# Fitting a helical minibinder to a MurR/RpiR regulator

A tyrosine on a helix near the target's amino terminus was the landmark of this binding site, the one residue against which both the first and third helices of the starting binder leaned with several side chains. The target was a MurR/RpiR family transcriptional regulator from Enterococcus, possibly a single domain of it, and the binder was a 94-residue minibinder.

Target sequence: MLFLTYDPQLNPTELEIYKYISHNIEKVPYMTIRELADEIHFSKTAIWRFCQKFECEGYTDFKFKLKNYLSERKKNSPTKIFR

Starting binder: SFLEFLAEKVRSLIRFTEEAIRANAGYPERVRKLRDLLRQLRELEREVEEAMRRRAAGELSEEEVLSIANRLLRQANRLVQKLEQIVKEIKAQN

Predicted starting complex, target first:
């Protein structure tokens, strides 16, 4: 995942969302917005706003970009960025 | 805490960068770029640890912690992007 593409100011809720996604980066692409909201105890609206700060059109777009990012990292390379 | 998360992330990037330097020891320009990044990562690590100490000592309001956390996250992301570009260039050369 590109953790931040620009200079977003994240509120406390969004920092917690960021942390969860970073710790669960392999799992999140396969979670629905409801499953994520339930897991982190925040609203779907909070997650949607978080996605907007990363220039995503919503959670589905965010997951798609995250899957693409993870796919690029899995190519055989002796240097790993996030592993 | 979020600052602890950042510290863990920065330490992981440091370890990755150190390994990348060793793996590319035969390429002086690659090593130079990676060492410059490593210096910046170590500086960021010190800043995160200082913020953690100030918070633990009760020296920071919640608003100050939030402001510092956002600043440090932006710095970490800039360095991640730089590292990703270096790795991309190395892969293209291999």
């Amino acid at each position: 995942m590109l953790f931040l593409t620009y200079d977003p100011q994240l509120n406390p809720t969004e920092l917690e969302i960021y942390k969860y996604i970073s710790h669960n980066i392999e799992k999140v692409p396969y979670m629905t917005i409801r499953e994520l909201a339930d897991e982190i105890h925040f609203s779907k609206t909070a997650i949607w706003r978080f996605c907007q700060k990363f220039e995503c059109e919503g959670y589905t777009d965010f997951k798609f970009k995250l899957k693409n990012y993870l796919s690029e990292r899995k190519k055989n390379s002796p240097t790993k960025i996030f592993r | 805490s979020f600052l602890e998360f950042l510290a863990e992330k920065v330490r992981s990037l440091i370890r990755f960068t150190e390994e990348a330097i060793r793996a590319n020891a035969g390429y002086p320009e690659r090593v130079r770029k990676l060492r410059d990044l490593l210096r910046q990562l170590r500086e960021l690590e010190r800043e995160v640890e200082e913020a953690m100490r100030r918070r633990a000592a009760g020296e920071l309001s919640e608003e100050e912690v939030l402001s510092i956390a956002n600043r440090l996250l932006r710095q970490a992301n800039r360095l991640v992007q730089k590292l990703e570009q270096i790795v991309k260039e190395i892969k293209a050369q291999n």

All structures and binding outcomes described here were computed, and none was measured. Each design was made from the best one so far, called the baseline, and compared with it.

## The surface around target Tyr18

The first design combined L66F and N77L on binder helix 3. Leu66 had rested against target Asn11, Pro12 and Leu15, and Asn77 against target Leu4. The variant was predicted to lose a great deal of affinity. It could not be placed reliably on the target, so its contacts were unknown. A phenyl ring may have been too bulky at 66, or leucine too nonpolar at 77, but the pair left the cause unresolved.

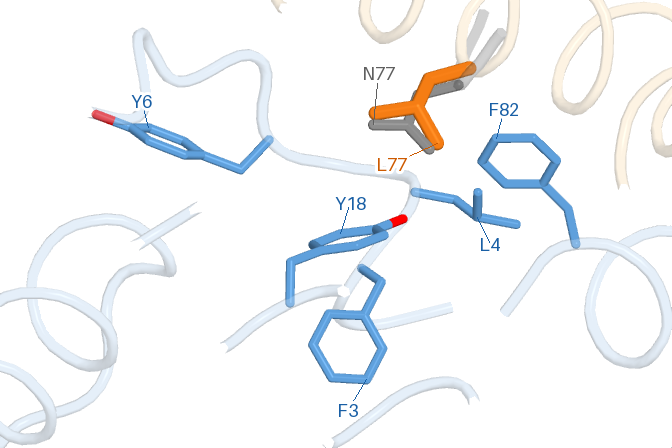
The N77L change near target Phe3, Leu4, Tyr6, Tyr18 and Phe82, with the old side chain in gray, the new one in orange and target residues in blue. Only one of the repeated predictions is pictured each time, with dashes for its possible hydrogen bonds; the text goes by what most predictions agree on, which may be fewer bonds.

F5N replaced a helix 1 phenylalanine that lay across target Tyr18, Lys19, Ser22 and His23. In terms of predicted binding, it made the binder far inferior to the baseline. No trustworthy bound arrangement emerged. A small, polar amide probably could not replace the broad aromatic face that had covered this stretch of target helix.

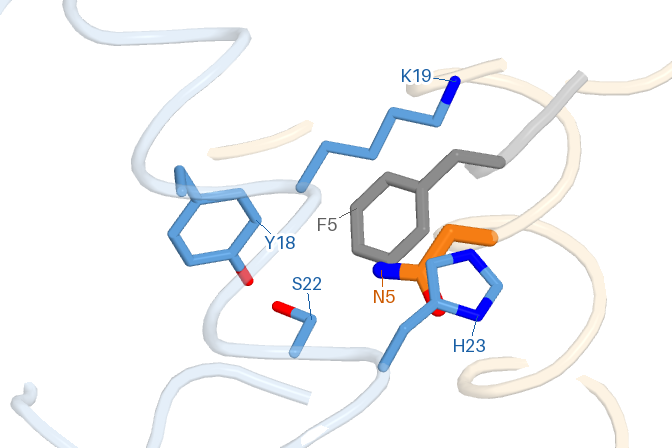
The F5N change beside target Tyr18, Lys19, Ser22 and His23.

A69G removed a helix 3 methyl group that only grazed target Leu15. Following this change, the binder was expected to bind more weakly. Gly69 made no lasting contact and binder Phe2 came away from target Tyr18, although binder Lys91 reached target Lys75 and Ile81. Glycine tends to destabilize helices, which may have unsettled the nearby packing.

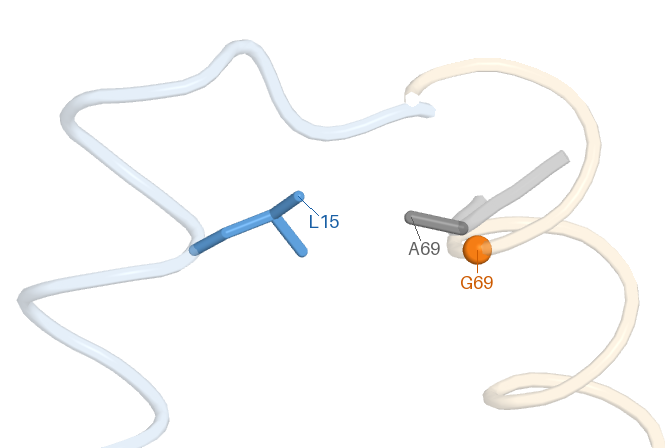
The A69G change next to target Leu15.

## The target's amino terminus and the loop that follows

L13I altered a helix 1 leucine that had no regular partner on the target. The modelled complex showed essentially unchanged binding. Ile13 brushed target Met1, while binder Asn24, Val87 and Asn94 picked up contacts with target Phe82, Asn76 and Ile81, respectively. These peripheral additions apparently counted for little, and the starting sequence remained the baseline.

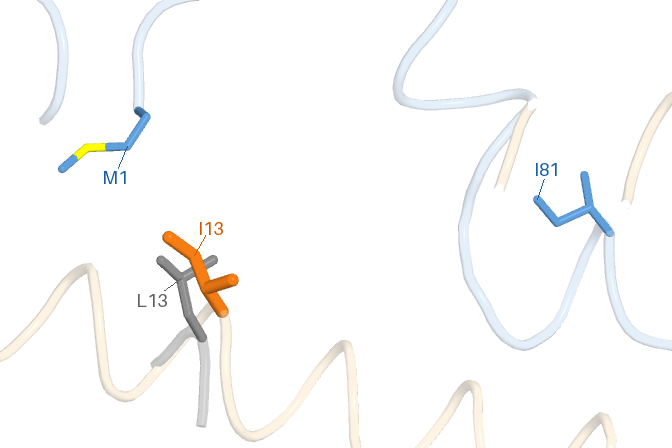
The L13I change with target Met1 and Ile81.

V80H put histidine on helix 3, where valine had made no consistent contact. Set against the baseline, its predicted affinity came out ahead. His80 settled against target Met1, suggesting that the longer side chain bridged a gap that valine could not. V80H was carried forward.

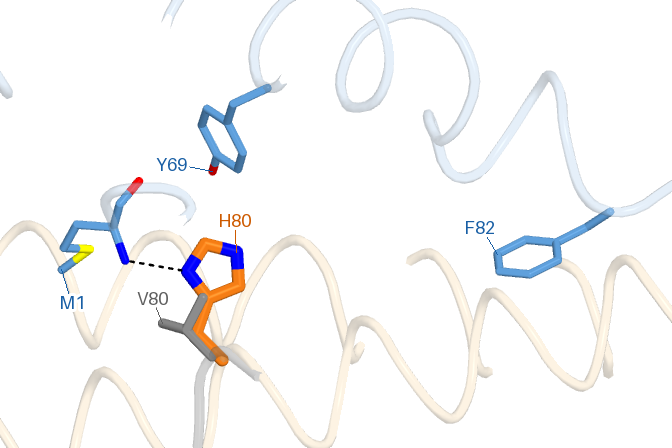
The V80H change among target Met1, Tyr69 and Phe82.

K9Q replaced a helix 1 lysine that now touched target Met1. The variant was predicted to keep roughly the affinity of the baseline and was set aside. Gln9 contacted target Met1 and Leu2 and hydrogen-bonded to their backbone, and binder Phe5 and His80 also reached Leu2. New hydrogen bonds often just replace bonds to water, which may be why these brought no clear benefit.

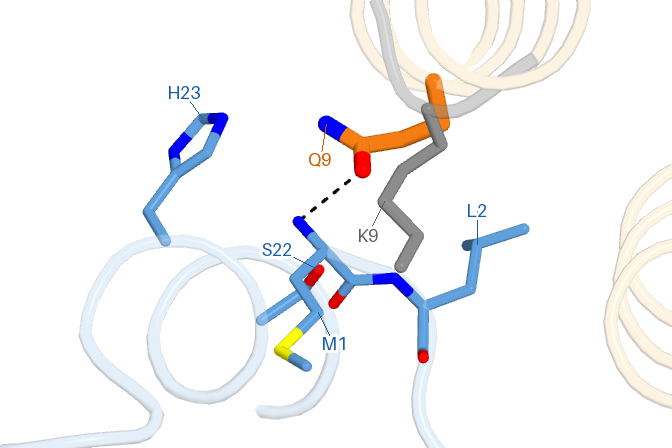
The K9Q change with target Met1, Leu2, Ser22 and His23.

N70Y and E84D came together on helix 3. Asn70 had fitted against target Gln9 and Leu10, hydrogen-bonding to the Leu10 backbone, while Glu84 had only skimmed target Tyr69. For binding the target, the pair was computed to be far inferior to the baseline. The binder found no dependable placement. Trading a short backbone-binding amide for a large ring was a plausible cause, although the shorter acid at 84 could not be ruled out.

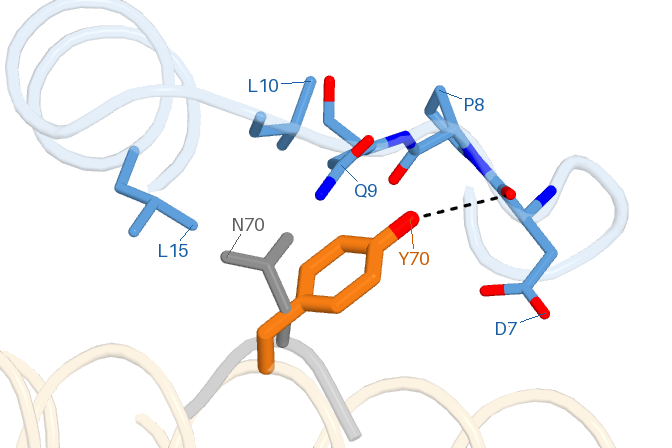
The N70Y change beside target Asp7, Pro8, Gln9, Leu10 and Leu15.

K9V and R74A removed two positive charges from the binder. Lys9 had touched target Met1, and Arg74 had lain against target Asp7 while hydrogen-bonding to target Gln9. Following these changes, the binder was expected to bind about as strongly as before. Val9 and Ala74 still met Met1 and Asp7, so the charges and the lost hydrogen bond seemed dispensable in this setting. Neither change was kept.

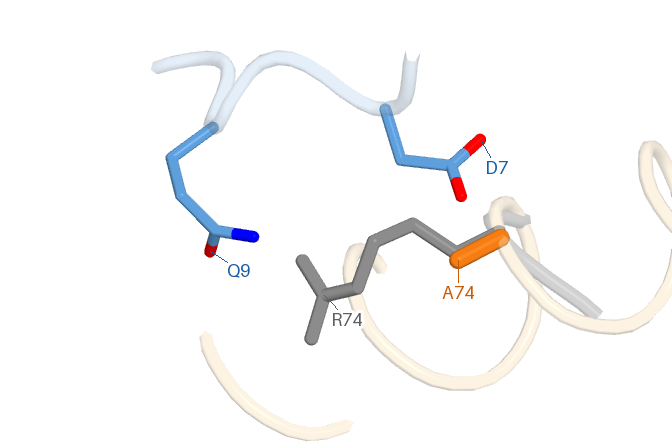
The R74A change with target Asp7 and Gln9.

N77R lengthened a helix 3 residue that, in this baseline, hydrogen-bonded to target Asp7 and Tyr18. The modelled complex showed improved binding. Arg77 formed a salt bridge with target Asp7, hydrogen-bonded to the backbone of target Leu4 and Tyr6, and pressed against Leu4 and Tyr18. Binder Ala76 also met target Met1. A loop offering an acid and backbone carbonyls probably suited arginine, whose charged tip donates hydrogen bonds in several directions. N77R joined V80H in the baseline.

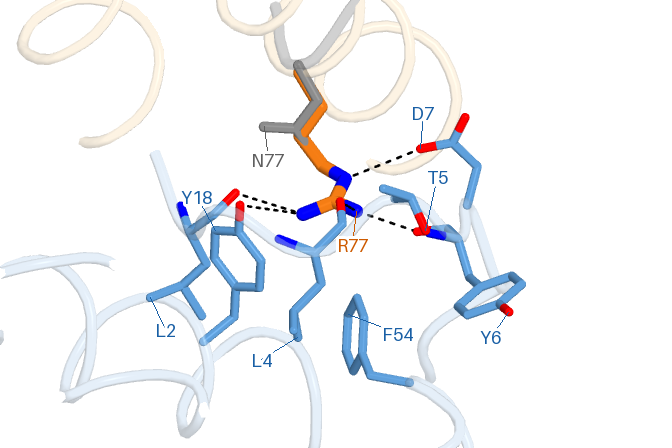
The N77R change among target Leu2, Leu4, Thr5, Tyr6, Asp7, Tyr18 and Phe54.

## The target's carboxy-terminal helix and tail

A20G trimmed a helix 1 alanine that sat against target Phe82. Its predicted affinity came out about even with the baseline. Gly20 gave up the contact, which suggested that this small patch contributed little. Alanine stayed.

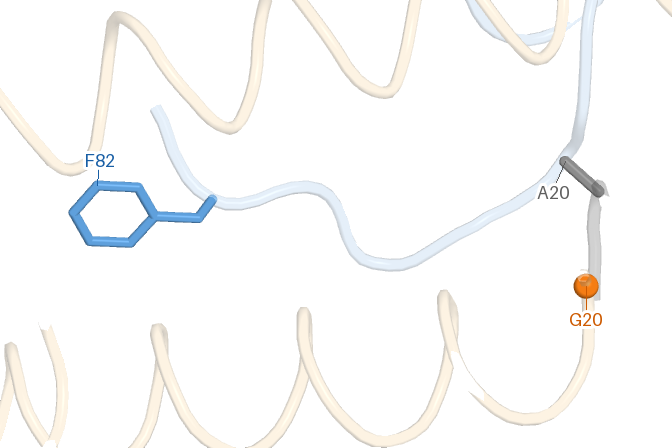
The A20G change next to target Phe82.

E84W replaced a helix 3 glutamate that leaned on target Tyr69 and hydrogen-bonded to it. The variant was predicted to retain about the same affinity and was not adopted. Trp84 lay against target Arg73 and Asn76 instead, so new packing may have offset the lost polar contact.

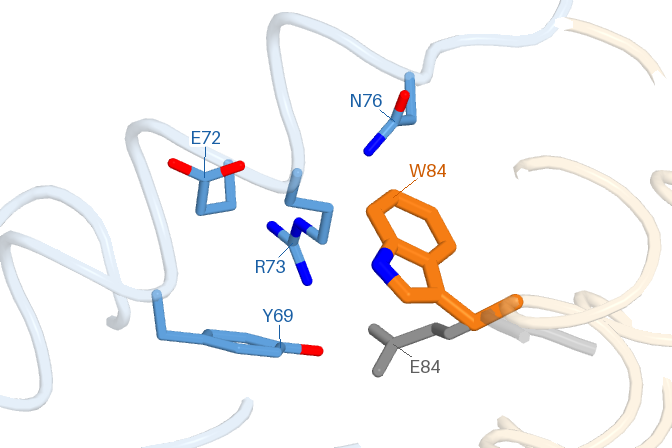
The E84W change with target Tyr69, Glu72, Arg73 and Asn76.

Q81E and K91Y both altered helix 3, where Gln81 had hydrogen-bonded to the backbone of target Leu4 and Lys91 had touched target Ile81. In predicted binding, the pair left the binder on par with the baseline. Glu81 had no stable partner, Tyr91 covered target Asn76 and Ile81, and binder Val87 shifted from target Ile81 to Pro78. The effects may have cancelled or simply been small, and neither change was retained.

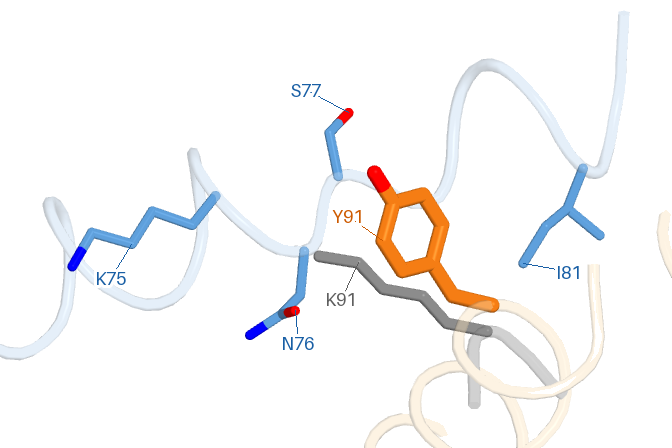
The K91Y change with target Lys75, Asn76, Ser77 and Ile81, the old binder overlaid on the new pose.

V48I and K91R paired a helix 2 valine that did not engage the target with the same lysine beside target Ile81. Afterward, the binder was expected to bind about as strongly as before, and the baseline stood. Ile48 stayed out of the interface, Arg91 hydrogen-bonded to the backbone of target Lys75, and binder Val87 lost target Ile81. This edge seemed to accept several arrangements equally well.

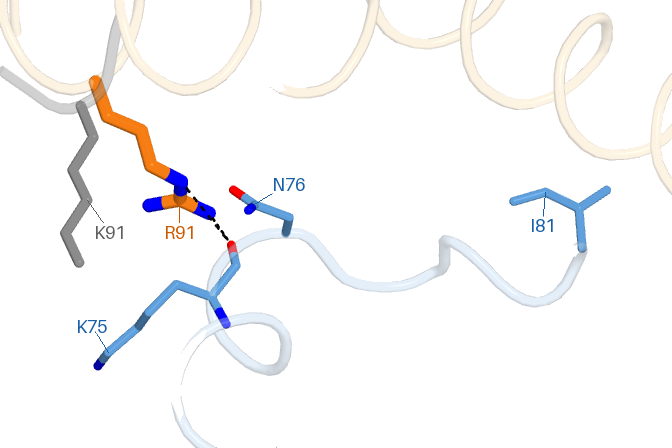
The K91R change near target Lys75, Asn76 and Ile81.

A23S added a hydroxyl to a helix 1 alanine that touched target Phe82. The modelled complex showed much the same binding, and the change was dropped. Ser23 kept the contact, its hydroxyl apparently finding nothing more to do.

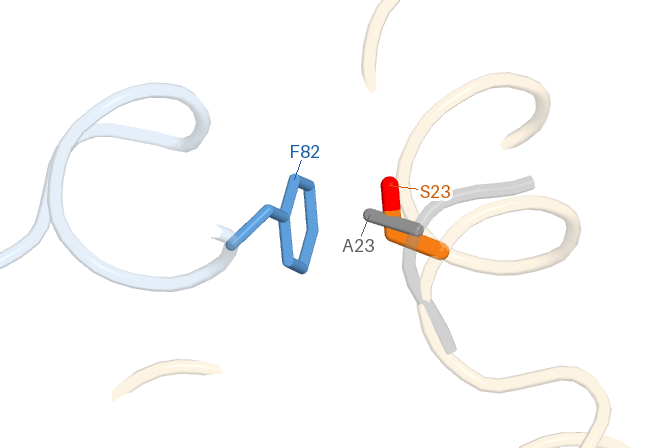
The A23S change beside target Phe82.

## Where the two ends of the target chain meet

K9Q was next combined with V87L. Binder Lys9 had touched target Met1, and Val87 on helix 3 had touched target Asn76 and Ile81. Set against the baseline, the predicted affinity of this design came out ahead, and both changes were carried forward. Gln9 stayed against Met1, while Leu87 held no persistent contact. Binder Phe16 gained target Ile81, and binder Ala23 lost target Phe82.

These contacts did not readily explain the gain. K9Q alone had been neutral, but that was before Arg77 was present, so the benefit could have come from either change or from their combination.

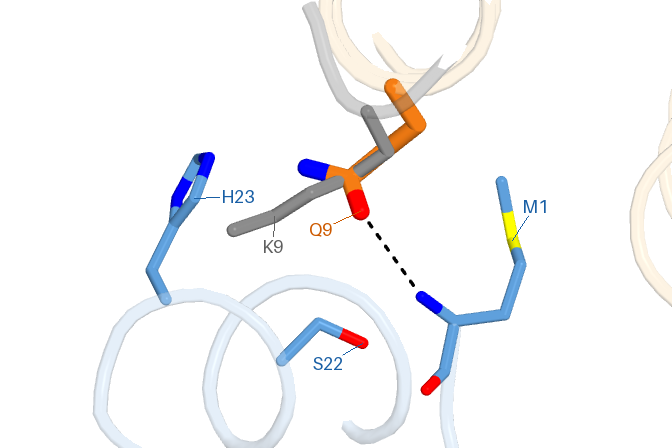
The K9Q change with target Met1, Ser22 and His23.

H80S shortened the binder histidine that lay against target Met1 and hydrogen-bonded to its backbone. The variant was predicted to lose affinity. Ser80 no longer engaged the target, binder Arg77 lost its packing against target Tyr18, and binder Lys91 left target Asn76. Like the original valine, serine was probably too short to reach Met1.

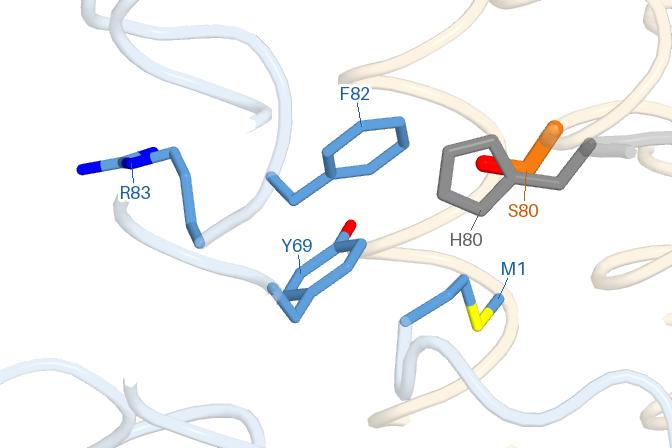
The H80S change among target Met1, Tyr69, Phe82 and Arg83.

R74S and E84L removed two charges from helix 3. Arg74 had contacted target Asp7 and hydrogen-bonded to target Gln9, and Glu84 had hydrogen-bonded to target Tyr69. In terms of computed binding, the pair made the binder inferior to the baseline. Ser74 hydrogen-bonded to Asp7, while Leu84 only grazed target Tyr69 and Arg73. The earlier tolerance of alanine at 74 cast some suspicion on E84L, but neither change was tested alone.

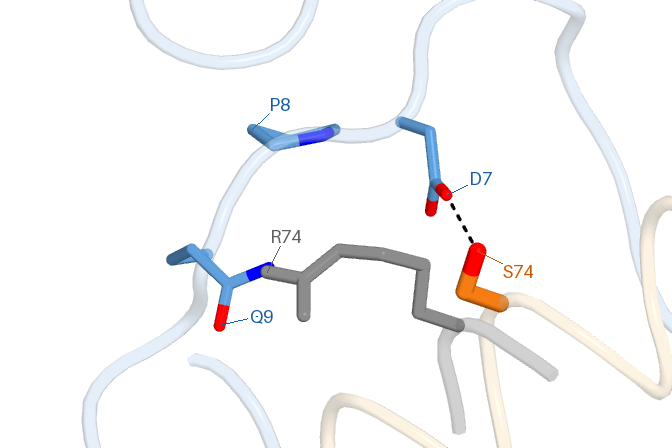
The R74S change beside target Asp7, Pro8 and Gln9.

R77N restored the binder's original asparagine. By now Arg77 touched target Met1, hydrogen-bonded to the backbone of target Leu2, Leu4 and Tyr6, paired with Asp7, and both packed against and hydrogen-bonded to Tyr18. Following the reversal, the binder was expected to bind more weakly. Asn77 kept only a contact with Leu4 and a hydrogen bond to Tyr18. Binder Glu8 and Arg74 lost their hydrogen bonds to target His23 and Gln9, though binder Lys88 reached target Asn76. This supported the inference that arginine's reach and charge suited the loop.

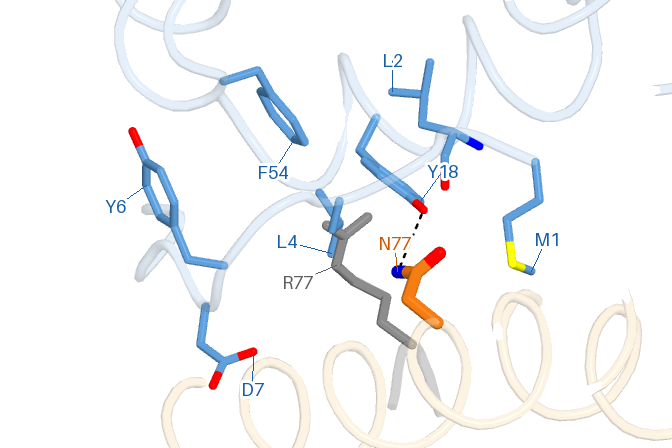
The R77N change among target Met1, Leu2, Leu4, Tyr6, Asp7, Tyr18 and Phe54.

E84W was tried on this baseline too, again replacing a glutamate hydrogen-bonded to target Tyr69. The modelled complex showed impaired binding. Trp84 rested on target Arg73 alone. Binder Glu8 and Arg77 lost hydrogen bonds to target His23 and Tyr18, and binder Phe16 left target Ile81. The bulky ring may have nudged a binder that sat differently after K9Q and V87L, so that a change neutral in one background became costly in another.

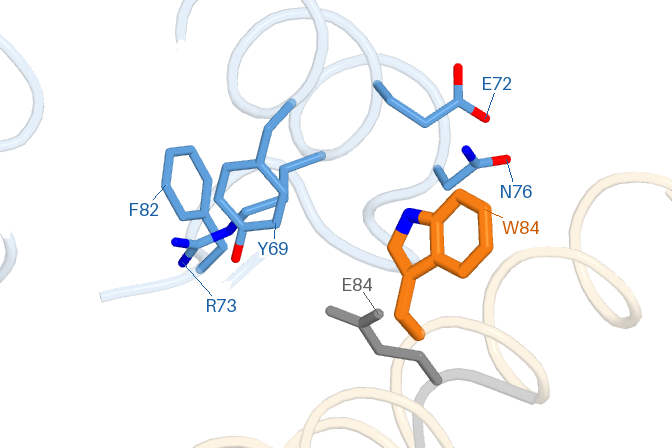
The E84W change with target Tyr69, Glu72, Arg73, Asn76 and Phe82.

## The interface as a whole

The best design overall carried K9Q, N77R, V80H and V87L. It was predicted to bind far better than the starting binder, and its interface was modelled with confidence.

Final binder: SFLEFLAEQVRSLIRFTEEAIRANAGYPERVRKLRDLLRQLRELEREVEEAMRRRAAGELSEEEVLSIANRLLRQARRLHQKLEQILKEIKAQN

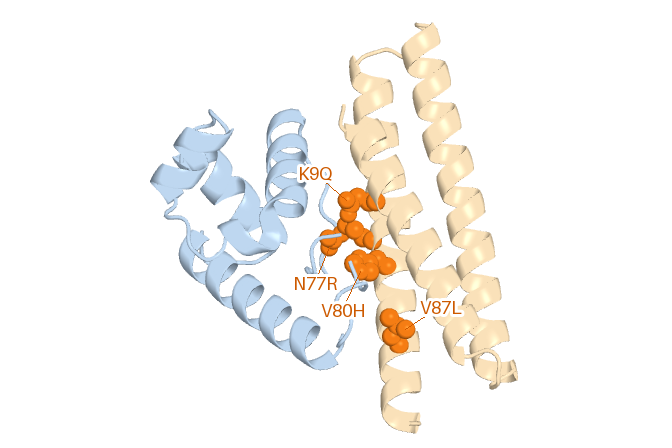
The whole final complex, with the target in pale blue, the binder in pale orange and the side chains that differ from the start as orange spheres.

The predictions favored a binder that combined nonpolar packing on the target's Tyr18 helix with a polar grip on its amino-terminal loop. Binder Phe2, Phe5, Leu66 and Leu73 supplied the packing, with the clearest evidence for a large hydrophobic ring at position 5. The loop was best served by arginine at binder position 77, reaching target Asp7 and the nearby backbone, and by histidine at 80, reaching target Met1. Binder Asn70 and Glu84 looked worth keeping for their hydrogen bonds, though the former was never changed alone and the latter's value depended on the background. Binder Gln9 and Leu87 were favored as a pair.

The predictions disfavored smaller polar residues at binder positions 5, 77 and 80, glycine at 69 and, in the final background, tryptophan at 84. They also disfavored the paired changes that put aromatic rings at 66 or 70, and R74S with E84L. Adjusting binder positions 20, 23 and 91 along the target's tail made little difference to predicted binding.